# Side-chain swaps in a minibinder against a LytTR family protein

The target is a LytTR family DNA-binding domain-containing protein from Fibrella forsythiae.

Target sequence: MSIVTPSPTPLPGLHLRGLGRPLPISQIVRFEADDNYTRIYVRGQVHPLLYAYTLGVMCQRFPFMARITRSAAINPQHVQAVTRQGLELRNHPPVWLSRHYLKRLPAELSRARQVVDRQVYSKL

Starting 70-residue minibinder: QLKPPNSVFLGLKRLMEAGVIPADSRKTQEFIPELAREEKPETIRDLKKSNISPEVRRQYEELLREIEAA

Structure prediction before any mutation:
Amino acid sequence: MSIVTPSPTPLPGLHLRGLGRPLPISQIVRFEADDNYTRIYVRGQVHPLLYAYTLGVMCQRFPFMARITRSAAINPQHVQAVTRQGLELRNHPPVWLSRHYLKRLPAELSRARQVVDRQVYSKL
Amino acid sequence: QLKPPNSVFLGLKRLMEAGVIPADSRKTQEFIPELAREEKPETIRDLKKSNISPEVRRQYEELLREIEAA
Repeated sequence: MSIVTPSPTPLPGLHLRGLGRPLPISQIVRFEADDNYTRIYVRGQVHPLLYAYTLGVMCQRFPFMARITRSAAINPQHVQAVTRQGLELRNHPPVWLSRHYLKRLPAELSRARQVVDRQVYSKL
Repeated sequence: QLKPPNSVFLGLKRLMEAGVIPADSRKTQEFIPELAREEKPETIRDLKKSNISPEVRRQYEELLREIEAA
């Protein structure tokens, strides 16, 4: 089990204690609540990292993540489609969304994408 | 900051226009008309009364035409 204390620095990526370098924003697909921990799904990795912070705290510290349900946040760079069933992600399992969360989805994706775009833009 | 629409239909159209959802997402394009048919005209008329830009008002007028045509 890999429990890592997150770095407070939001740019240019997710700083993970114990890794020696930050994970690029583009590598982070999804946060998922797991009791008082957050599972961090990284692109191309089967097993998530386990952070010792709640999903709410993680989303405040990493505003490029769009919190789409109480239990899930996603990186808008990985959005492939929105359907009646929910949100489809590029090369990652979809997130099933009720009508209630579908109504909230556009505003939160827009907000998070603006943060992502600013971080990508500043790297140039 | 984008002003959040009360309509999922308008919200998804804006996300596609902004590139947040791929503009060529066929699954999303097929879902949008289903959402338009579920909107109530009274709700959309109420949204038009709010302080909105001309572009947003035009989109609400288009939505009303689609709902009333269904």

The target's site combines a mostly extended stretch, including Gln80, Val82, Arg84 and Glu88, with a helical surface bearing Lys103, Pro106, Leu109 and Arg113.

All structures and binding effects here, however plausible, are predictions rather than measurements. Each round makes swaps in the reference, the best binder so far, which changes only when a variant beats it.

## Round 1: I21V/S25T

Problem. In a binder loop, Ile21 contacts target Val82, and Ser25 hydrogen-bonds to the backbone of target Gln80. Does I21V/S25T impair predicted binding?

Solution. Yes, severely. No reliable pose emerges. Shortening Ile21 may loosen the packing, or threonine's extra methyl may crowd the loop.

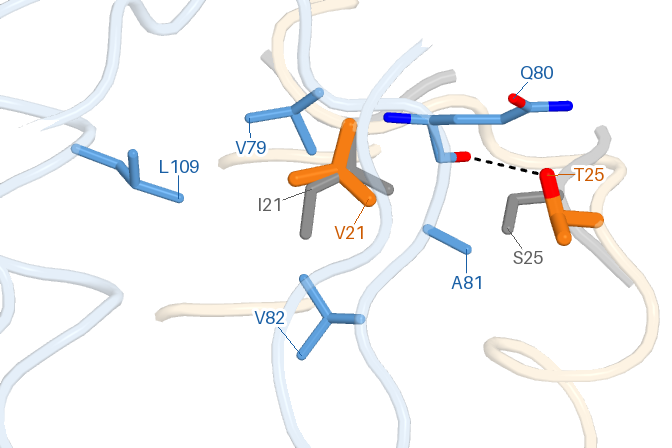
I21V/S25T near target Gln80 and Val82, with old side chains gray, new ones orange and target residues blue. The close-ups each come from a single predicted structure, whose polar contacts are dashed; a bond that most other predictions lack is treated as absent in the text.

## Round 2: V8E/F31V

Problem. The binder's first helix sets Val8 against target Lys103; its second sets Phe31 against target Val82, Thr83 and Arg84. What does V8E/F31V do to predicted binding?

Solution. It greatly weakens binding, leaving the binder's placement uncertain. Losing nonpolar surface from both helices may be responsible.

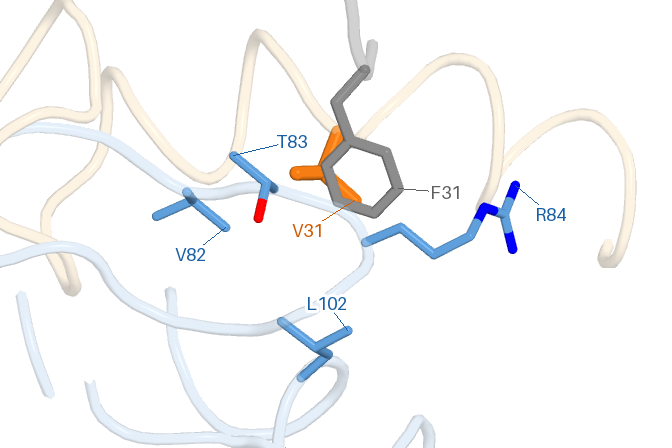
F31V overlaid on the reference pose, beside target Val82, Thr83 and Arg84.

## Round 3: L2F/L15V

Problem. Binder loop residue Leu2 has no steady target contact, while first-helix Leu15 meets target Pro106, Leu109 and Ser110. True or false: L2F/L15V would favor predicted binding.

Solution. False; it would disfavor binding. Phe2 stays unengaged and Val15 reaches only Pro106, although binder Ile21 gains target Leu109. Valine is probably too short to span this patch.

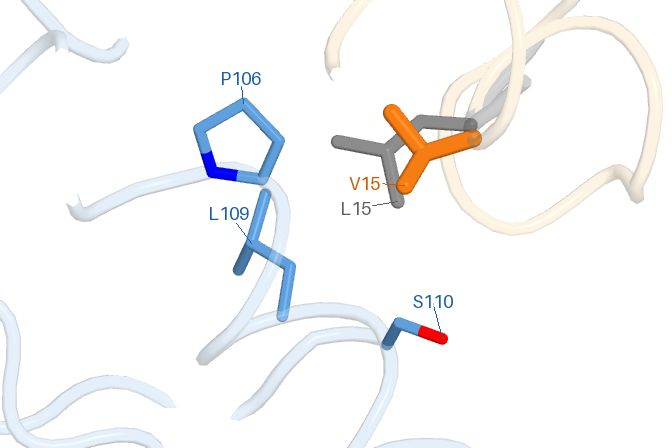
L15V beside target Pro106, Leu109 and Ser110.

## Round 4: P4I/T28D

Problem. Binder loop residue Pro4 lacks a target partner; second-helix Thr28 hydrogen-bonds to the backbone of target Val82. Does P4I/T28D impair predicted binding?

Solution. Yes, greatly, and no dependable pose remains. Aspartate cannot donate a hydrogen bond as threonine can, and burying its charge may be costly, though P4I could contribute.

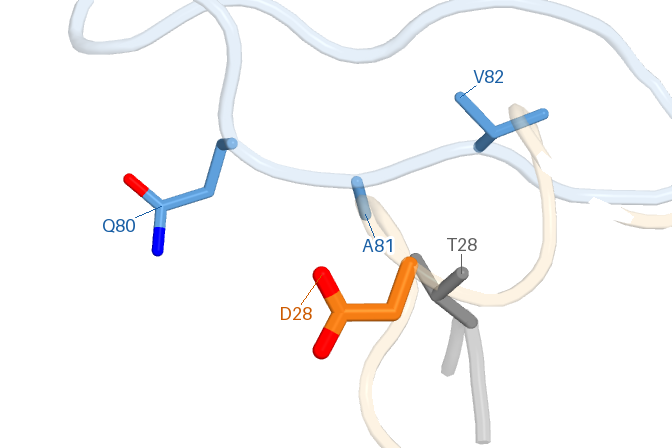
T28D overlaid on the reference pose, near target Gln80, Ala81 and Val82.

## Round 5: P33A/Q59E

Problem. Pro33 and Gln59, in the binder's second and third helices, make no lasting target contact. What does P33A/Q59E do to predicted binding?

Solution. It strengthens binding, and this variant becomes the reference. Neither new residue engages the target, and binder Glu38 loses its salt bridge to target Arg99, so contacts don't explain the gain. Removing proline may steady the second helix.

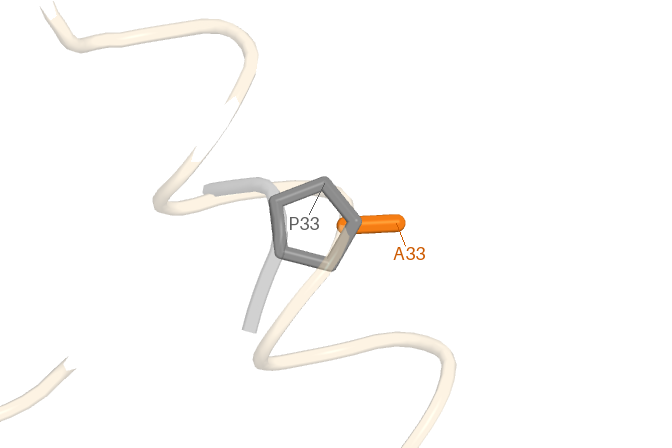
P33A, with no target residue close enough to draw.

## Round 6: I44K/A70Q

Problem. Neither second-helix Ile44 nor terminal Ala70 steadily touches the target. True or false: I44K/A70Q would favor predicted binding.

Solution. False; binding would be essentially unaffected. Both replacements also stay off the interface, which probably explains the tolerance.

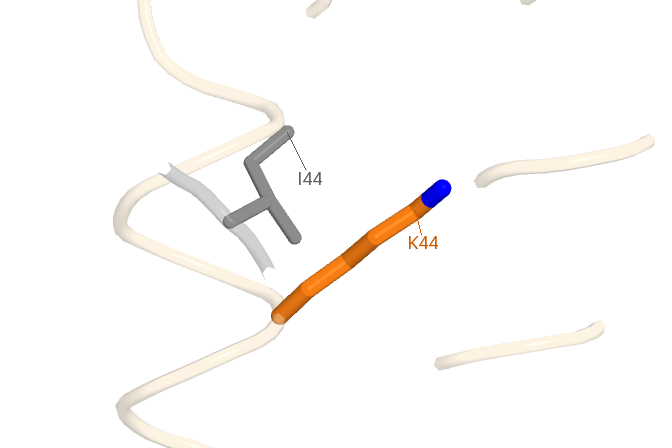
I44K, with no target residue nearby.

## Round 7: G11L/V20W

Problem. Gly11, in the binder's first helix, grazes target Pro106, and loop residue Val20 rests against target Arg113. Does G11L/V20W impair predicted binding?

Solution. Yes, sharply. Leu11 reaches target Leu87, while Trp20 spreads across a target patch including Pro76, Leu109 and Arg113 and hydrogen-bonds to Leu109's backbone. But the binder shifts: Val8 leaves target Lys103, and Leu15 leaves target Pro106 and Ser110. The added bulk seems to displace the first helix.

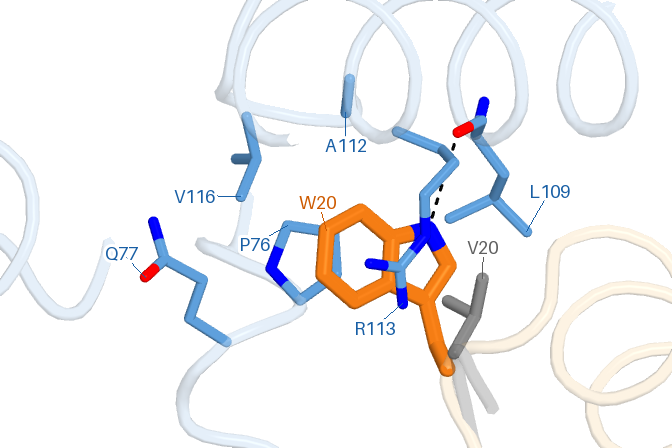
V20W among target Pro76, Leu109, Arg113 and Val116.

## Round 8: L12F/F31V

Problem. First-helix Leu12 touches target Val82; binder Phe31 covers target Val82, Thr83 and Arg84. True or false: L12F/F31V would favor predicted binding.

Solution. False; it would disfavor binding. Phe12 adds target Leu105 and Pro106, and Val31 keeps the same partners. However, binder Ser25 loses its hydrogen bond to target Gln80, and binder Glu38 its salt bridge to target Arg84. Repacking around Val82 may cost more than it gains.

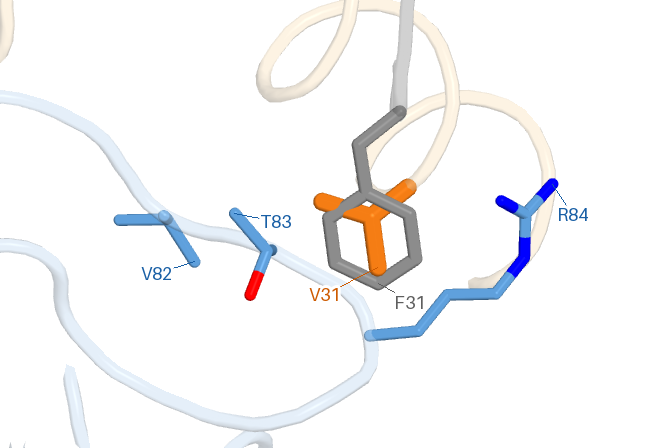
F31V beside target Val82, Thr83 and Arg84.

## Round 9: M16Q/T43V

Problem. Met16 and Thr43, in the binder's first and second helices, have no steady target partners. What does M16Q/T43V do to predicted binding?

Solution. It greatly strengthens binding, making this the reference. Neither replacement engages the target, so contacts offer no explanation. An effect on the binder's own fold is possible.

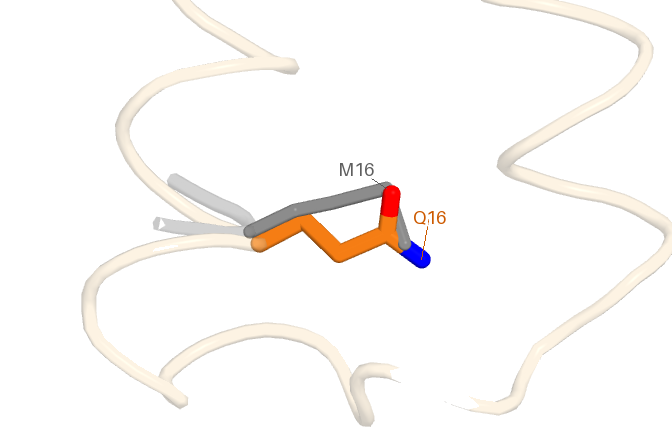
M16Q, with no target residue in range.

## Round 10: L12Y/L15Q

Problem. Binder Leu12 now contacts target Val82 and Pro106, while Leu15 spans target Pro106, Leu109 and Ser110. Does L12Y/L15Q impair predicted binding?

Solution. Yes, severely, with no trustworthy pose. Both swaps bring polar groups to a largely nonpolar patch, where they would probably shed water without adequate compensation.

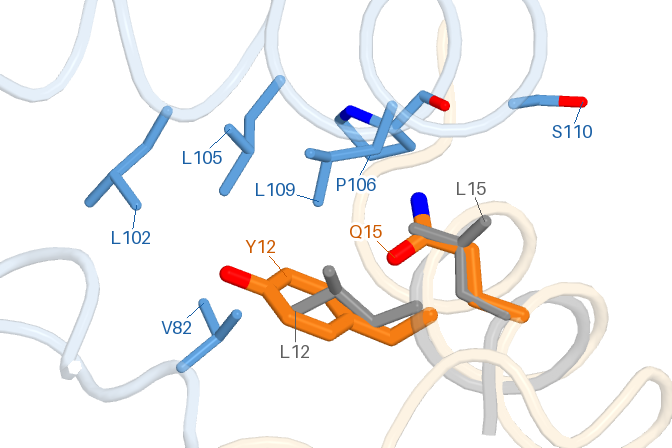
L12Y/L15Q overlaid on the reference pose, near target Val82, Pro106 and Leu109.

## Round 11: F31L/A70Q

Problem. Binder Phe31 lies against target Val82, Thr83 and Arg84; terminal Ala70 has no partner. What does F31L/A70Q do to predicted binding?

Solution. Nothing notable; binding holds steady, and the reference stays. Leu31 retains those contacts and Gln70 adds none, suggesting that position 31 needs no aromatic ring.

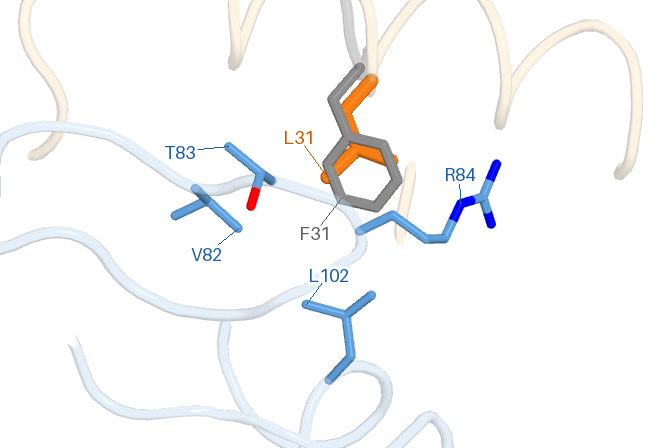
F31L beside target Val82, Thr83, Arg84 and Leu102.

## Round 12: P22T/S25Y

Problem. In the binder's loop, Pro22 leans on target Gln80, and Ser25 now only brushes target Gln80 and Ala81. True or false: P22T/S25Y would favor predicted binding.

Solution. False; it would strongly disfavor binding. Neither replacement holds a contact. Binder Ala23 and Asp24 take over Gln80, while Ile21 loses target Val82. Removing proline or accommodating tyrosine probably reshapes the loop.

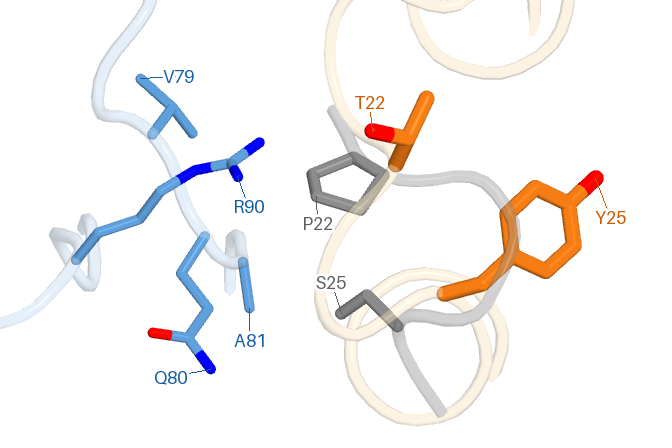
P22T/S25Y near target Val79, Gln80 and Ala81.

## Round 13: G11W/T28F

Problem. Binder Gly11 skims target Pro106, and Thr28 hydrogen-bonds to target Val82's backbone. Does G11W/T28F impair predicted binding?

Solution. Yes, drastically. The binder has no convincing placement. Tryptophan may not fit where glycine sits, and phenylalanine cannot supply threonine's hydrogen bond.

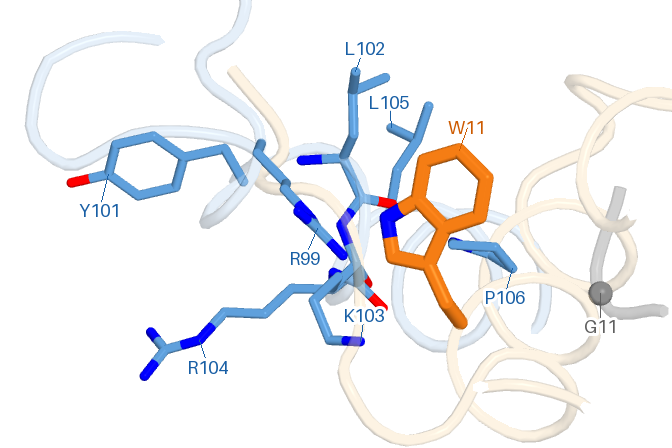
G11W overlaid on the reference pose, near target Leu102, Lys103 and Pro106.

## Round 14: L15Y/P22Y

Problem. Binder Leu15 touches target Pro106, Leu109 and Ser110; Pro22 touches target Gln80. What does L15Y/P22Y do to predicted binding?

Solution. It greatly weakens binding. The pose moves: Tyr15 misses Pro106, Tyr22 settles on target Val79 and Val82, and binder Ile21 loses Val82. The larger rings may force a poorer fit.

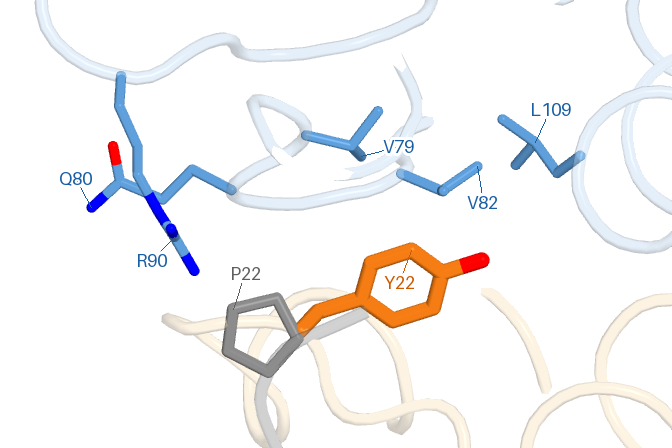
P22Y near target Val79, Gln80 and Val82.

## Round 15: L15E/G19I

Problem. Binder Leu15 covers the target's Pro106 and Leu109 patch, and loop residue Gly19 lightly touches target Arg113. True or false: L15E/G19I would favor predicted binding.

Solution. False; it would heavily disfavor binding, and no reliable pose results. Glutamate's charge probably suits the nonpolar patch poorly, while isoleucine may strain a turn that glycine permits.

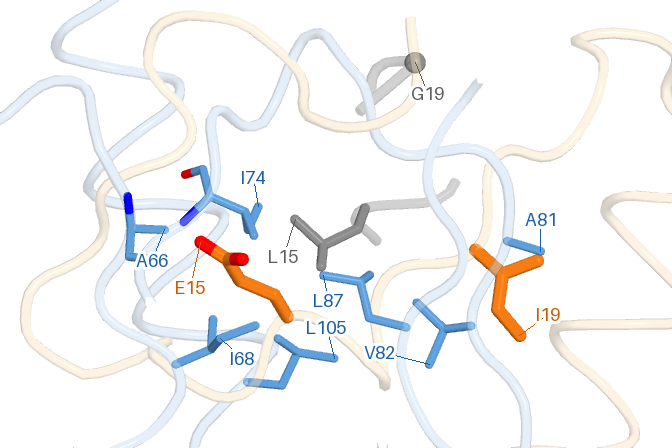
L15E/G19I overlaid on the reference pose, with target Val82, Leu87 and Leu105.

## Round 16: I21K/K27L

Problem. Binder Ile21 contacts target Val82; second-helix Lys27 touches target Thr83 and forms a salt bridge with target Glu88. Does I21K/K27L impair predicted binding?

Solution. Yes, severely. Lys21 finds no steady partner, and Leu27 meets target Ala81 instead. Losing both a hydrophobic contact and a charge pair is the likely cause.

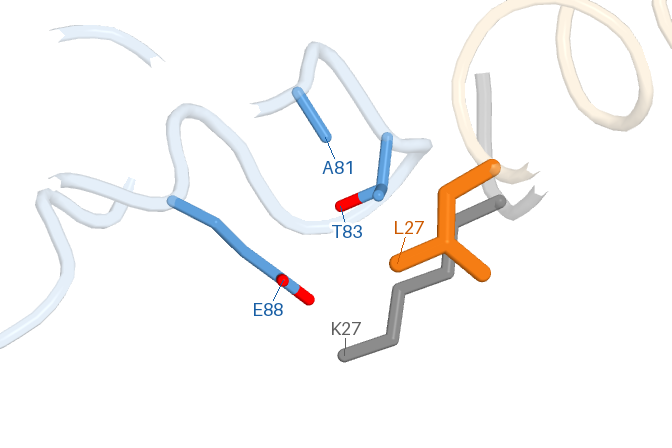
K27L near target Ala81, Thr83 and Glu88.

## Round 17: K3G/E59Q

Problem. Binder loop residue Lys3 and third-helix Glu59 lack steady target contacts. What does K3G/E59Q do to predicted binding?

Solution. Nothing notable; the reference stands, and neither replacement engages the target. Tolerance of Gln59 hints that P33A matters more in round 5, though no variant isolates it.

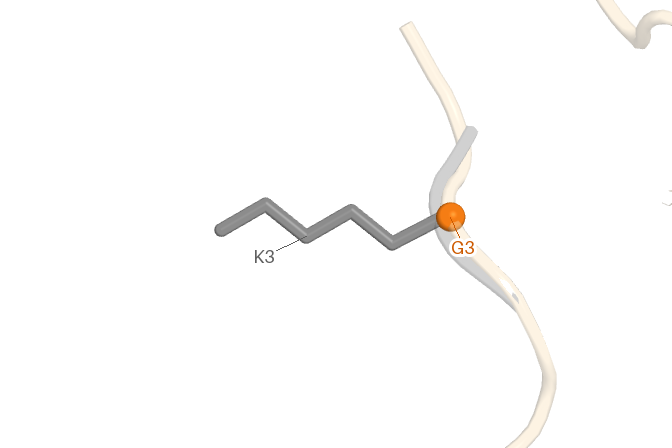
K3G, with no target residue nearby.

## The design with M16Q/P33A/T43V/Q59E

The best design carries the swaps from rounds 5 and 9, none in steady contact with the target. Its modelled interface is confident, and its predicted binding is far better than the start's.

Final sequence: QLKPPNSVFLGLKRLQEAGVIPADSRKTQEFIAELAREEKPEVIRDLKKSNISPEVRREYEELLREIEAA

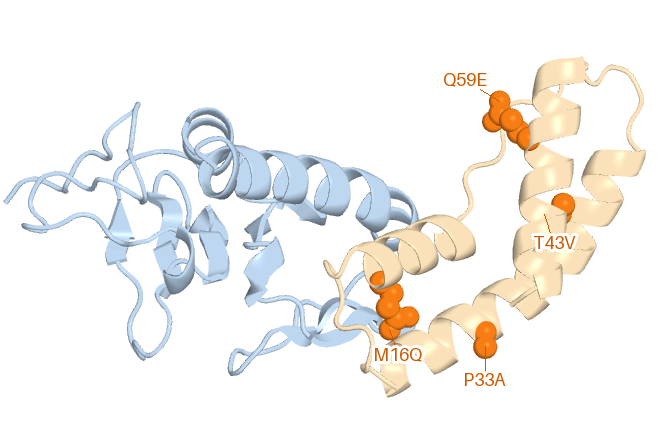
The final complex, target pale blue and binder pale orange, with M16Q/P33A/T43V/Q59E as orange spheres.

## What this target wants

The predictions favor medium-sized nonpolar binder side chains: Leu12 and Ile21 on target Val82, Leu15 across target Pro106 and Leu109, and phenylalanine or leucine at position 31. Around these, they favor keeping binder Val8, Val20 and Pro22, Thr28's hydroxyl for the target backbone, and Lys27's charge for target Glu88.

They disfavor variants with bulk at binder positions 11, 19 or 20, charge at 15, 21 or 28, or a shorter or aromatic residue at 15, although paired swaps leave individual blame uncertain. The predicted gains come from preserving the contact residues while adjusting the helices that support them.